Student: The target is an SCP2 sterol-binding domain-containing protein from Lichenicola: MSETQEIIEAIKEKSQLLSTLGHRVRIDLKDAGSILIDATEPDVAVTEADEDTEAETIITLSSENMQKLLSGKLNAMWAYTLGQLKIEGSQGVALKLSSLLKD

The starting binder is a nanobody: QVQLVESGGGLVQAGDSLRLACAASGISARDVEFGWFRQAPGKEREYIARITPGDGRPYYADSVKGRYTISRDNAKNTAYLQMNSLKPEDTANYYCAALKAYIVNGELLFTVYWGQGTQVTVSS

Predicted starting complex, target first:
């Protein structure tokens, strides 16, 4: 199972919480693939994507830092401040997503 | 204007303790999450510890867990970092930061304020 697929499965474990996000977010893993989280419908879709997949908000970070976010070791606001996480689009959506994922 | 001023750094021996302070002005300590960071020469700035507003819950990086304690005194508008069992590898410039989060038109935003740093040098 690829690093990207492992992260997709970890995100899917949080699907009920993600239903409140209400937006499409793409996560670009610097050292791996891209992930689309589509929470615009009650059935949240978490799928493999590429850099051409449209999303309102794009979050870019390493797969290592993504794992740290999922485990709660990395706080998204501080990571963004330190340049370990980049956001294109809505900062509010990206931060809401990161809050939903850390549990 | 918001200002954070770190103090308490200095030269100490391995095994010693130091207490850093971060005095805030122009912003209320109770409204911010304080963070402590450090940067050794030639290395990236490293997260060390943070303490939430409100309930004052601390979090620590693995590199300092069990040796460092973050705290806050809202009456003095100050955050603290107690550093015990210091090692030469703890030598760095230590920075305080304050993160204030707020909601504008339903959207979460935040601002980070940084101090200028205080040097800690641990000799063997």
């Amino acid at each position: 199972m690829s690093e990207t697929q492992e992260i997709i499965e970890a995100i899917k474990e949080k699907s009920q919480l993600l239903s409140t996000l209400g937006h499409r977010v793409r996560i670009d893993l610097k050292d791996a693939g891209s992930i689309l989280i589509d929470a615009t419908e009650p059935d949240v879709a978490v799928t493999e994507a590429d850099e051409d997949t449209e999303a309102e908000t794009i979050i870019t970070l390493s797969s290592e830092n993504m794992q740290k976010l999922l485990s709660g070791k990395l706080n998204a606001m501080w990571a963004y401040t330190l340049g370990q996480l980049k956001i294109e689009g809505s900062q509010g959506v990206a931060l809401k997503l990161s809050s939903l994922l850390k549990d | 204007q918001v200002q954070l001023v770190e103090s308490g750094g200095g030269l100490v021996q391995a095994g010693d303790s130091l207490r850093l302070a971060c005095a805030a002005s122009g912003i209320s300590a109770r409204d911010v999450e304080f963070g402590w960071f450090r940067q050794a020469p030639g290395k990236e700035r490293e997260y060390i510890a943070r303490i939430t507003p409100g309930d004052g819950r601390p979090y620590y990086a693995d590199s300092v867990k069990g040796r460092y304690t973050i705290s806050r005194d809202n009456a003095k508008n100050t955050a603290y970092l107690q550093m015990n069992s210091l090692k030469p590898e703890d030598t760095a410039n230590y920075y305080c930061a304050a993160l204030k989060a707020y909601i504008v038109n339903g959207e979460l935003l935040f601002t980070v304020y940084w101090g200028q740093g205080t040097q800690v040098t641990v000799s063997s």

How does it sit?

Tutor: All structures and binding effects here are computed predictions, not measurements. Numbering is sequential along each chain, not an antibody scheme.

The binder surrounds target W78 with A97, L99 and V112 from CDR3 and framework F37, while E33 in CDR1 hydrogen-bonds to it. Binder L108 and F110, also in CDR3, cover a patch around target L95. Framework W114 meets target T81 and L82, and binder D62 forms a salt bridge with target K73.

Student: Binder G35 in CDR1 grazes target W78, L108 touches target L95, and F110 lies against target M77, Y80, Q91 and L95. How would you categorise G35→E + L108→G + F110→N?

Tutor: Strongly affinity-reducing, by prediction. No reliable pose emerges. Losing two hydrophobic side chains probably hurts, though the glutamate could also contribute.

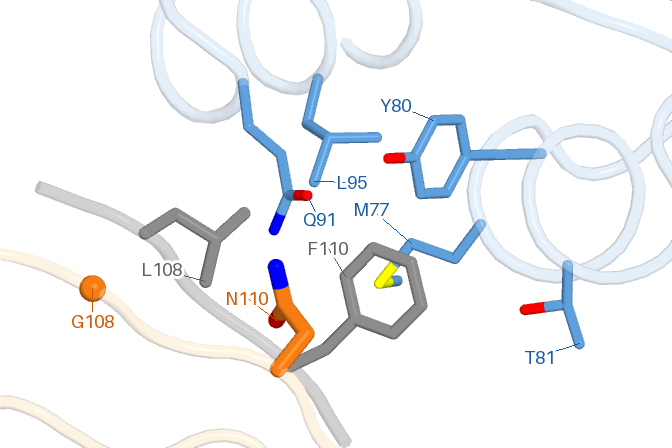
F110→N and L108→G overlaid on the earlier pose near target M77, Y80 and L95, with old side chains gray, new ones orange and target residues blue. In every panel, a dashed line is a polar contact in that particular model; the description keeps to bonds found in a majority of the models.

Student: Binder A101 in CDR3 has no steady contact. Does A101→T impair binding?

Tutor: No, it improves predicted binding, making this candidate the best design so far. Threonine reaches target M77, and its extra bulk plausibly extends the packing there.

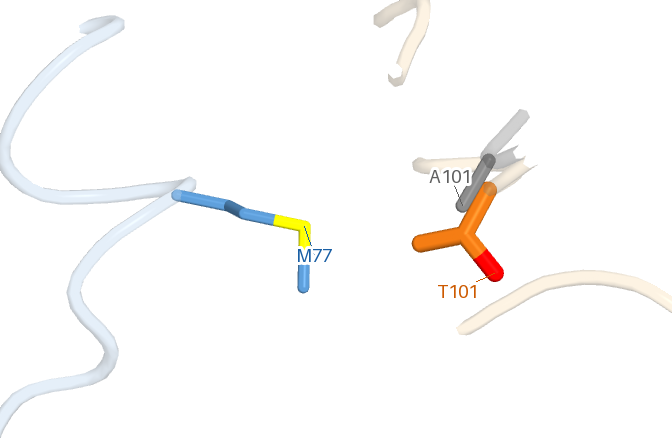
A101→T beside target M77.

Student: Binder L99 touches target M77 and W78, while L108 and F110 share target L95. What does L99→F + L108→M + F110→V do to binding?

Tutor: It greatly weakens predicted binding, leaving the pose uncertain. All three remain hydrophobic, which suggests that shape matters as well as greasiness.

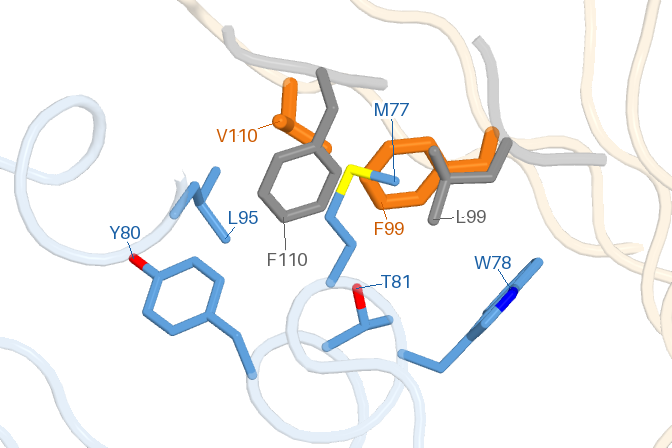
F110→V and L99→F near target M77, W78, Y80 and L95.

Student: Binder A97 touches target W78, E107 grazes target G92, and F110 covers target M77, Y80 and L95. A97→M + E107→T + F110→V would impair recognition. True?

Tutor: True, modelled recognition suffers badly, with no dependable placement. Methionine may crowd target W78, or valine may underfill the ring's space.

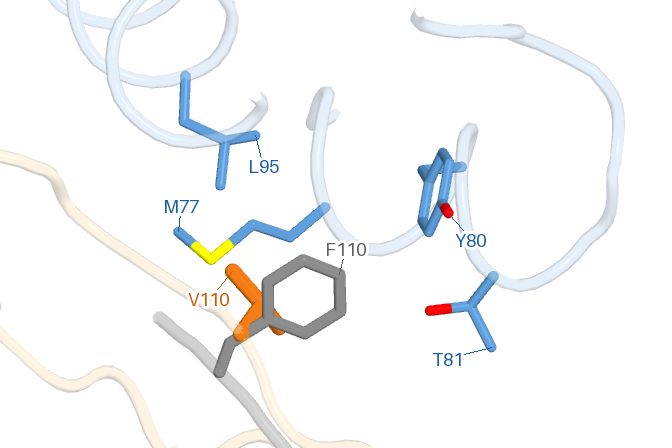
F110→V overlaid on the earlier pose near target M77, Y80 and L95.

Student: Binder R57 in CDR2 has no lasting contact. Which category fits R57→K?

Tutor: Affinity-neutral in the predictions, so it is not kept. Lysine preserves the charge and likewise finds no steady partner.

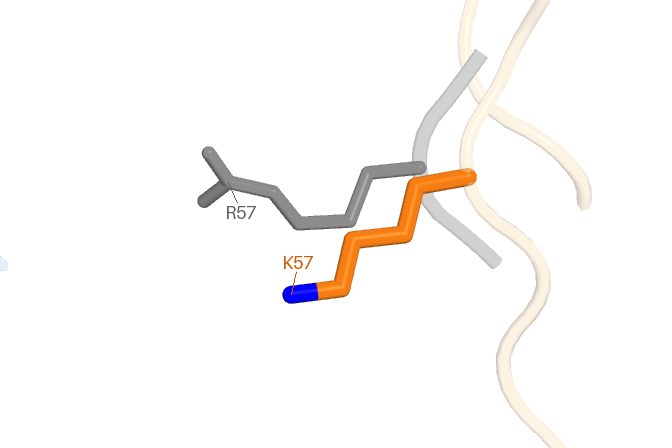
R57→K, with no target residue close enough to draw.

Student: Binder Y59 in CDR2 brushes target G72. Does Y59→L impair binding?

Tutor: No, predicted binding is left intact, though without a gain Y59 stays. Leucine makes no steady contact, and binder R50 loses its hydrogen bond to the target G72 backbone and its packing against target N75. The contacts don't explain why this costs so little.

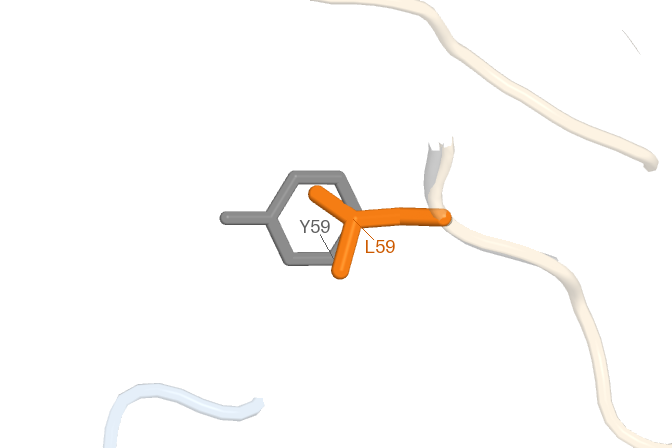
Y59→L, with the old binder overlaid on the new pose and no target residue nearby.

Student: What does G35→L + R50→L + F110→L do? These binder positions meet target W78, target G72 and N75, and the target L95 patch, respectively.

Tutor: It sharply weakens computed binding, and no trustworthy pose remains. Crowding, lost polar contact or the missing ring could each be responsible.

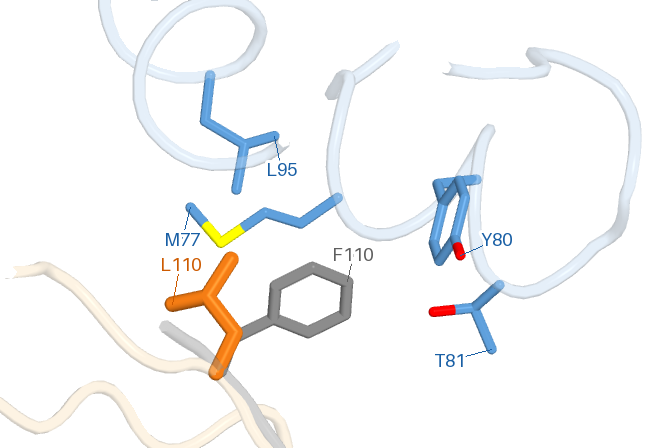
F110→L overlaid on the earlier pose near target M77, Y80 and L95.

Student: Binder G35, L99 and V112 border target W78, and V112 also touches target T81. G35→Q + L99→E + V112→T would impair recognition. True?

Tutor: True, and severely, by prediction. The candidate has no convincing placement, perhaps because polar groups replace hydrocarbon around the target's tryptophan.

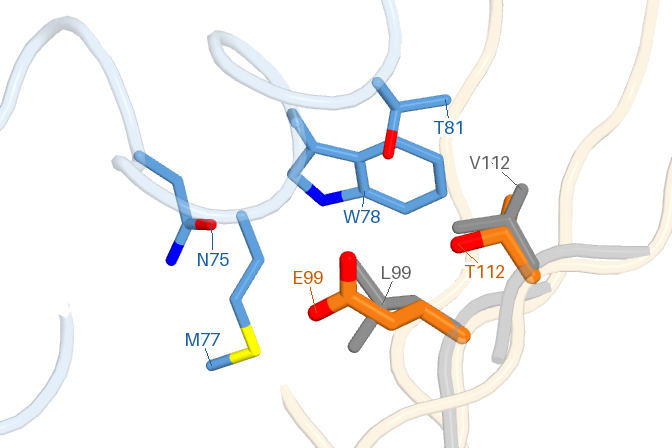
L99→E and V112→T overlaid on the earlier pose near target M77, W78 and T81.

Student: Binder V104 in CDR3 lacks a steady contact. How would you categorise V104→Y?

Tutor: Affinity-neutral as modelled, so valine stays. Tyrosine finds no stable partner either, and a hydrogen bond gained between binder E107 and target S90 brings no evident benefit.

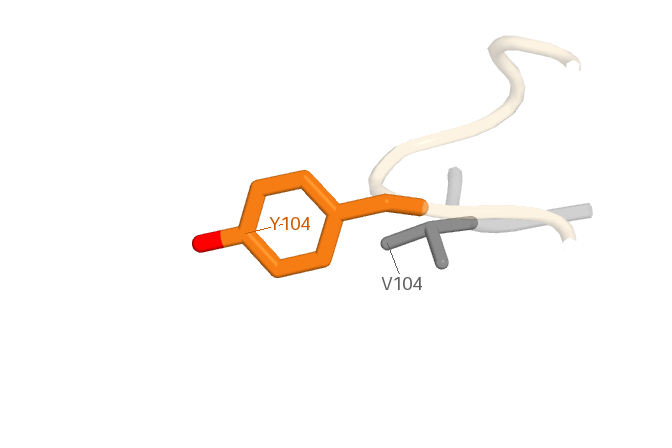
V104→Y, with no target residue within drawing range.

Student: Binder A29 in CDR1 also lacks a steady contact. Does A29→S impair binding?

Tutor: No, expected binding is about the same, and the swap is set aside. Serine doesn't engage the target either, which probably explains it.

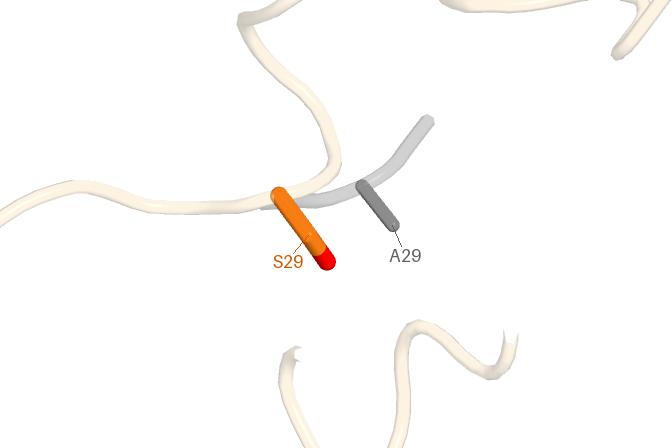
A29→S, with no target residue nearby.

Student: Binder L99 rests against target M77 and W78, with L108 and F110 against target L95. What does L99→K + L108→F + F110→T do?

Tutor: It weakens predicted binding greatly, with no clear pose. A buried charge at 99 or lost packing at 110 may be responsible, and a ring at 108 does not rescue the combination.

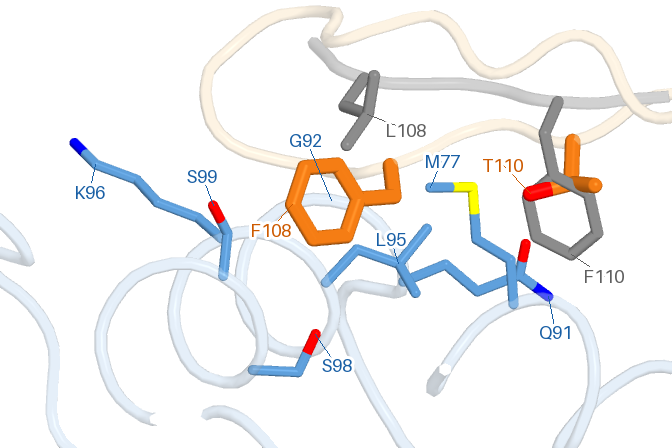
L108→F and F110→T overlaid on the earlier pose near target M77, Q91 and L95.

Student: Binder E33 hydrogen-bonds to target W78 and lies against it. E33→N would impair recognition. True?

Tutor: True, predicted recognition falls steeply, and the pose becomes unreliable. Asparagine is shorter and uncharged, so glutamate's reach, charge or both seem important.

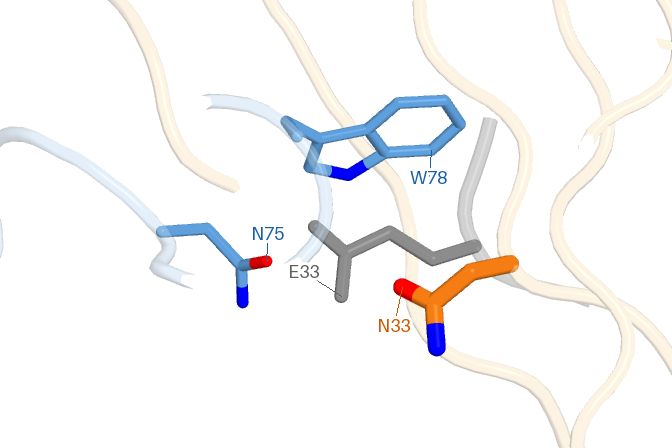
E33→N near target N75 and W78.

Student: Binder S28 in CDR1 has no steady contact, G35 skims target W78, and F110 covers target M77, Y80 and L95. Which category fits S28→D + G35→D + F110→W?

Tutor: Strongly affinity-enhancing, by prediction. These swaps join T101 in the best design so far.

Binder W110 keeps the phenylalanine's contacts, reaches target Q91 and hydrogen-bonds to target T81. Binder D35 nestles against target W78 and hydrogen-bonds to it, while E33 leaves that residue to bond with target N75. Framework Y47 now meets target L74 and W78, and binder D28 has no steady partner.

Tryptophan offers a broader ring and a hydrogen-bond donor, and aspartate can accept a bond from the target's indole NH. Both plausibly help, but neither swap is isolated.

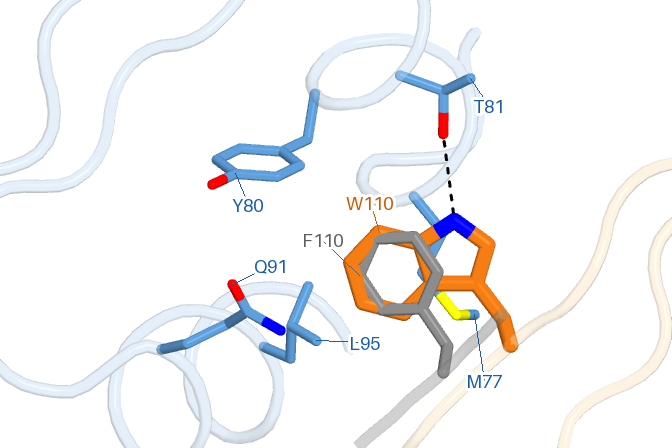
F110→W among target M77, Y80, T81, Q91 and L95.

Student: Binder E33 now bonds to target N75, A98 grazes target W78, and T101 touches target M77. Does E33→D + A98→H + T101→L impair binding?

Tutor: Yes, modelled binding is heavily impaired, with no credible pose. Aspartate may fall short of its partner, or the larger CDR3 residues may not fit.

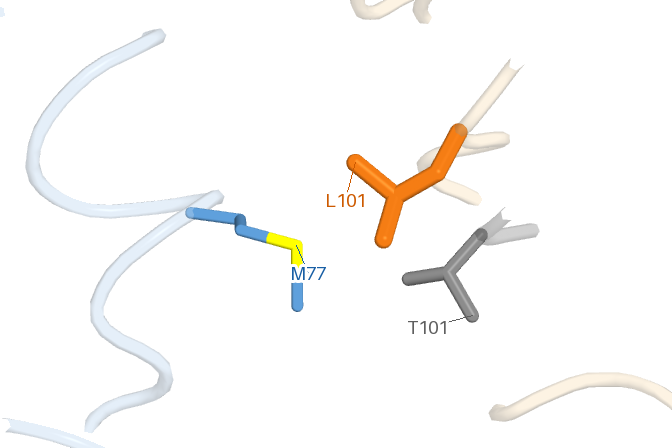
T101→L overlaid on the earlier pose beside target M77.

Student: With E33 bonded to target N75, binder R57 brushes target D103 and A97 touches target W78. What does E33→N + R57→I + A97→H do?

Tutor: It greatly weakens expected binding, and the placement is unresolved. E33→N is suspect, given its effect alone on an earlier design, but histidine could also crowd target W78.

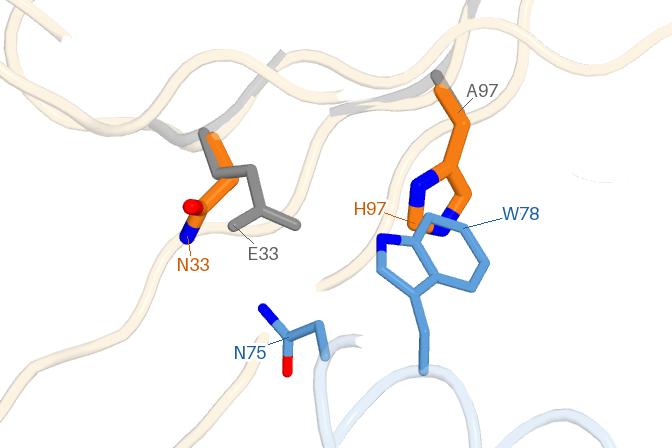
A97→H and E33→N overlaid on the earlier pose near target N75 and W78.

Student: Binder A29 and P58 have no steady contacts, and R57 only skims target D103. A29→S + R57→K + P58→A would impair recognition. True?

Tutor: Not true; predicted recognition improves, making this the best design so far. None of the new residues holds a target contact, so contacts don't explain the gain. Removing proline might relax CDR2, but that swap never appears alone, and the neutral results for the other two come from an earlier design.

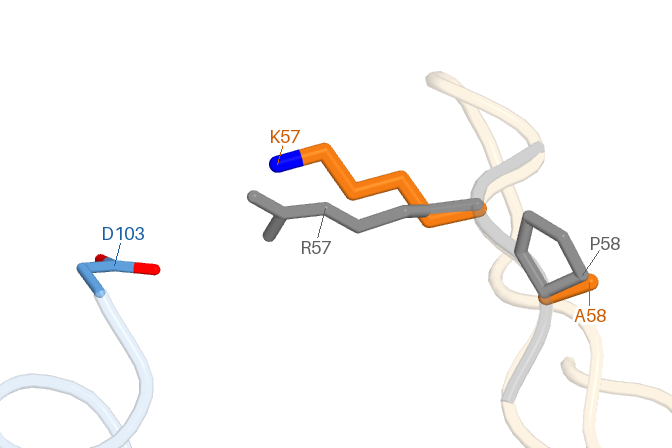
R57→K and P58→A near target D103.

Student: Binder R50 in CDR2 hydrogen-bonds to the target G72 backbone and lies against target N75. How would you categorise R50→S?

Tutor: Strongly affinity-reducing as computed, so arginine stays. No reliable pose remains, and serine is probably too short to reach those partners. Yet Y59→L loses the same contacts harmlessly, so arginine's bulk or charge may matter beyond them.

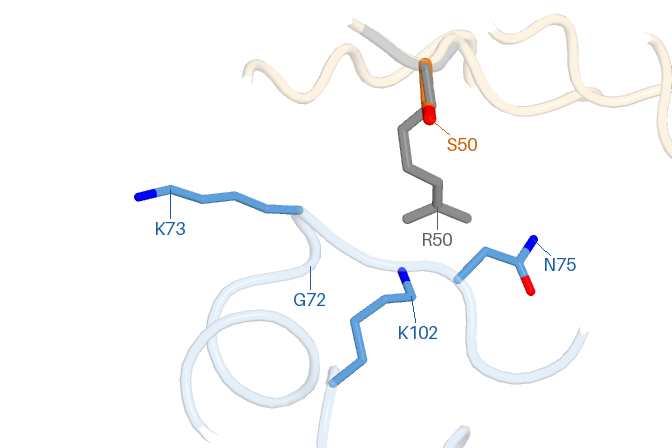
R50→S overlaid on the earlier pose near target G72, K73, N75 and K102.

Student: Which design is best overall?

Tutor: The one carrying S28→D + A29→S + G35→D + R57→K + P58→A + A101→T + F110→W. It has a confidently modelled interface and is predicted to bind far better than the start: QVQLVESGGGLVQAGDSLRLACAASGIDSRDVEFDWFRQAPGKEREYIARITPGDGKAYYADSVKGRYTISRDNAKNTAYLQMNSLKPEDTANYYCAALKTYIVNGELLWTVYWGQGTQVTVSS

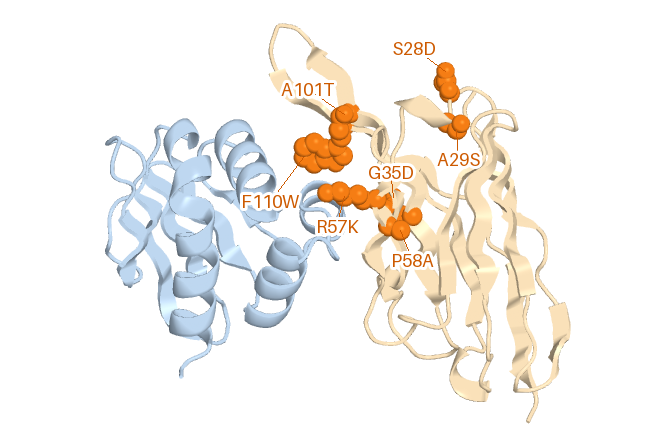
The whole final complex, with the target pale blue, the binder pale orange and side chains that differ from the start as orange spheres.

Student: What does this target want from a binder?

Tutor: The predictions favor a closely fitted, mostly hydrophobic surround for target W78: aromatic binder F37, Y47 and W114, small A97, and aliphatic L99 and V112. Next to it, they favor a large aromatic at binder 110, tryptophan in the best design, over target M77, Y80, Q91 and L95. Binder L108 adds cover on target L95, and T101 on target M77.

Among polar contacts, they favor acidic binder E33 and D35 bonding to target N75 and W78 respectively, long, basic R50 reaching the target G72 backbone, and D62 pairing with target K73. Binder Y59 bonds to target K102 in the final design, though an earlier one tolerates leucine there.

They disfavor E33→N and R50→S, each costly alone. On the less direct evidence of combined swaps, they also argue against losing the ring at binder 110, placing a charge at 99 or enlarging 97.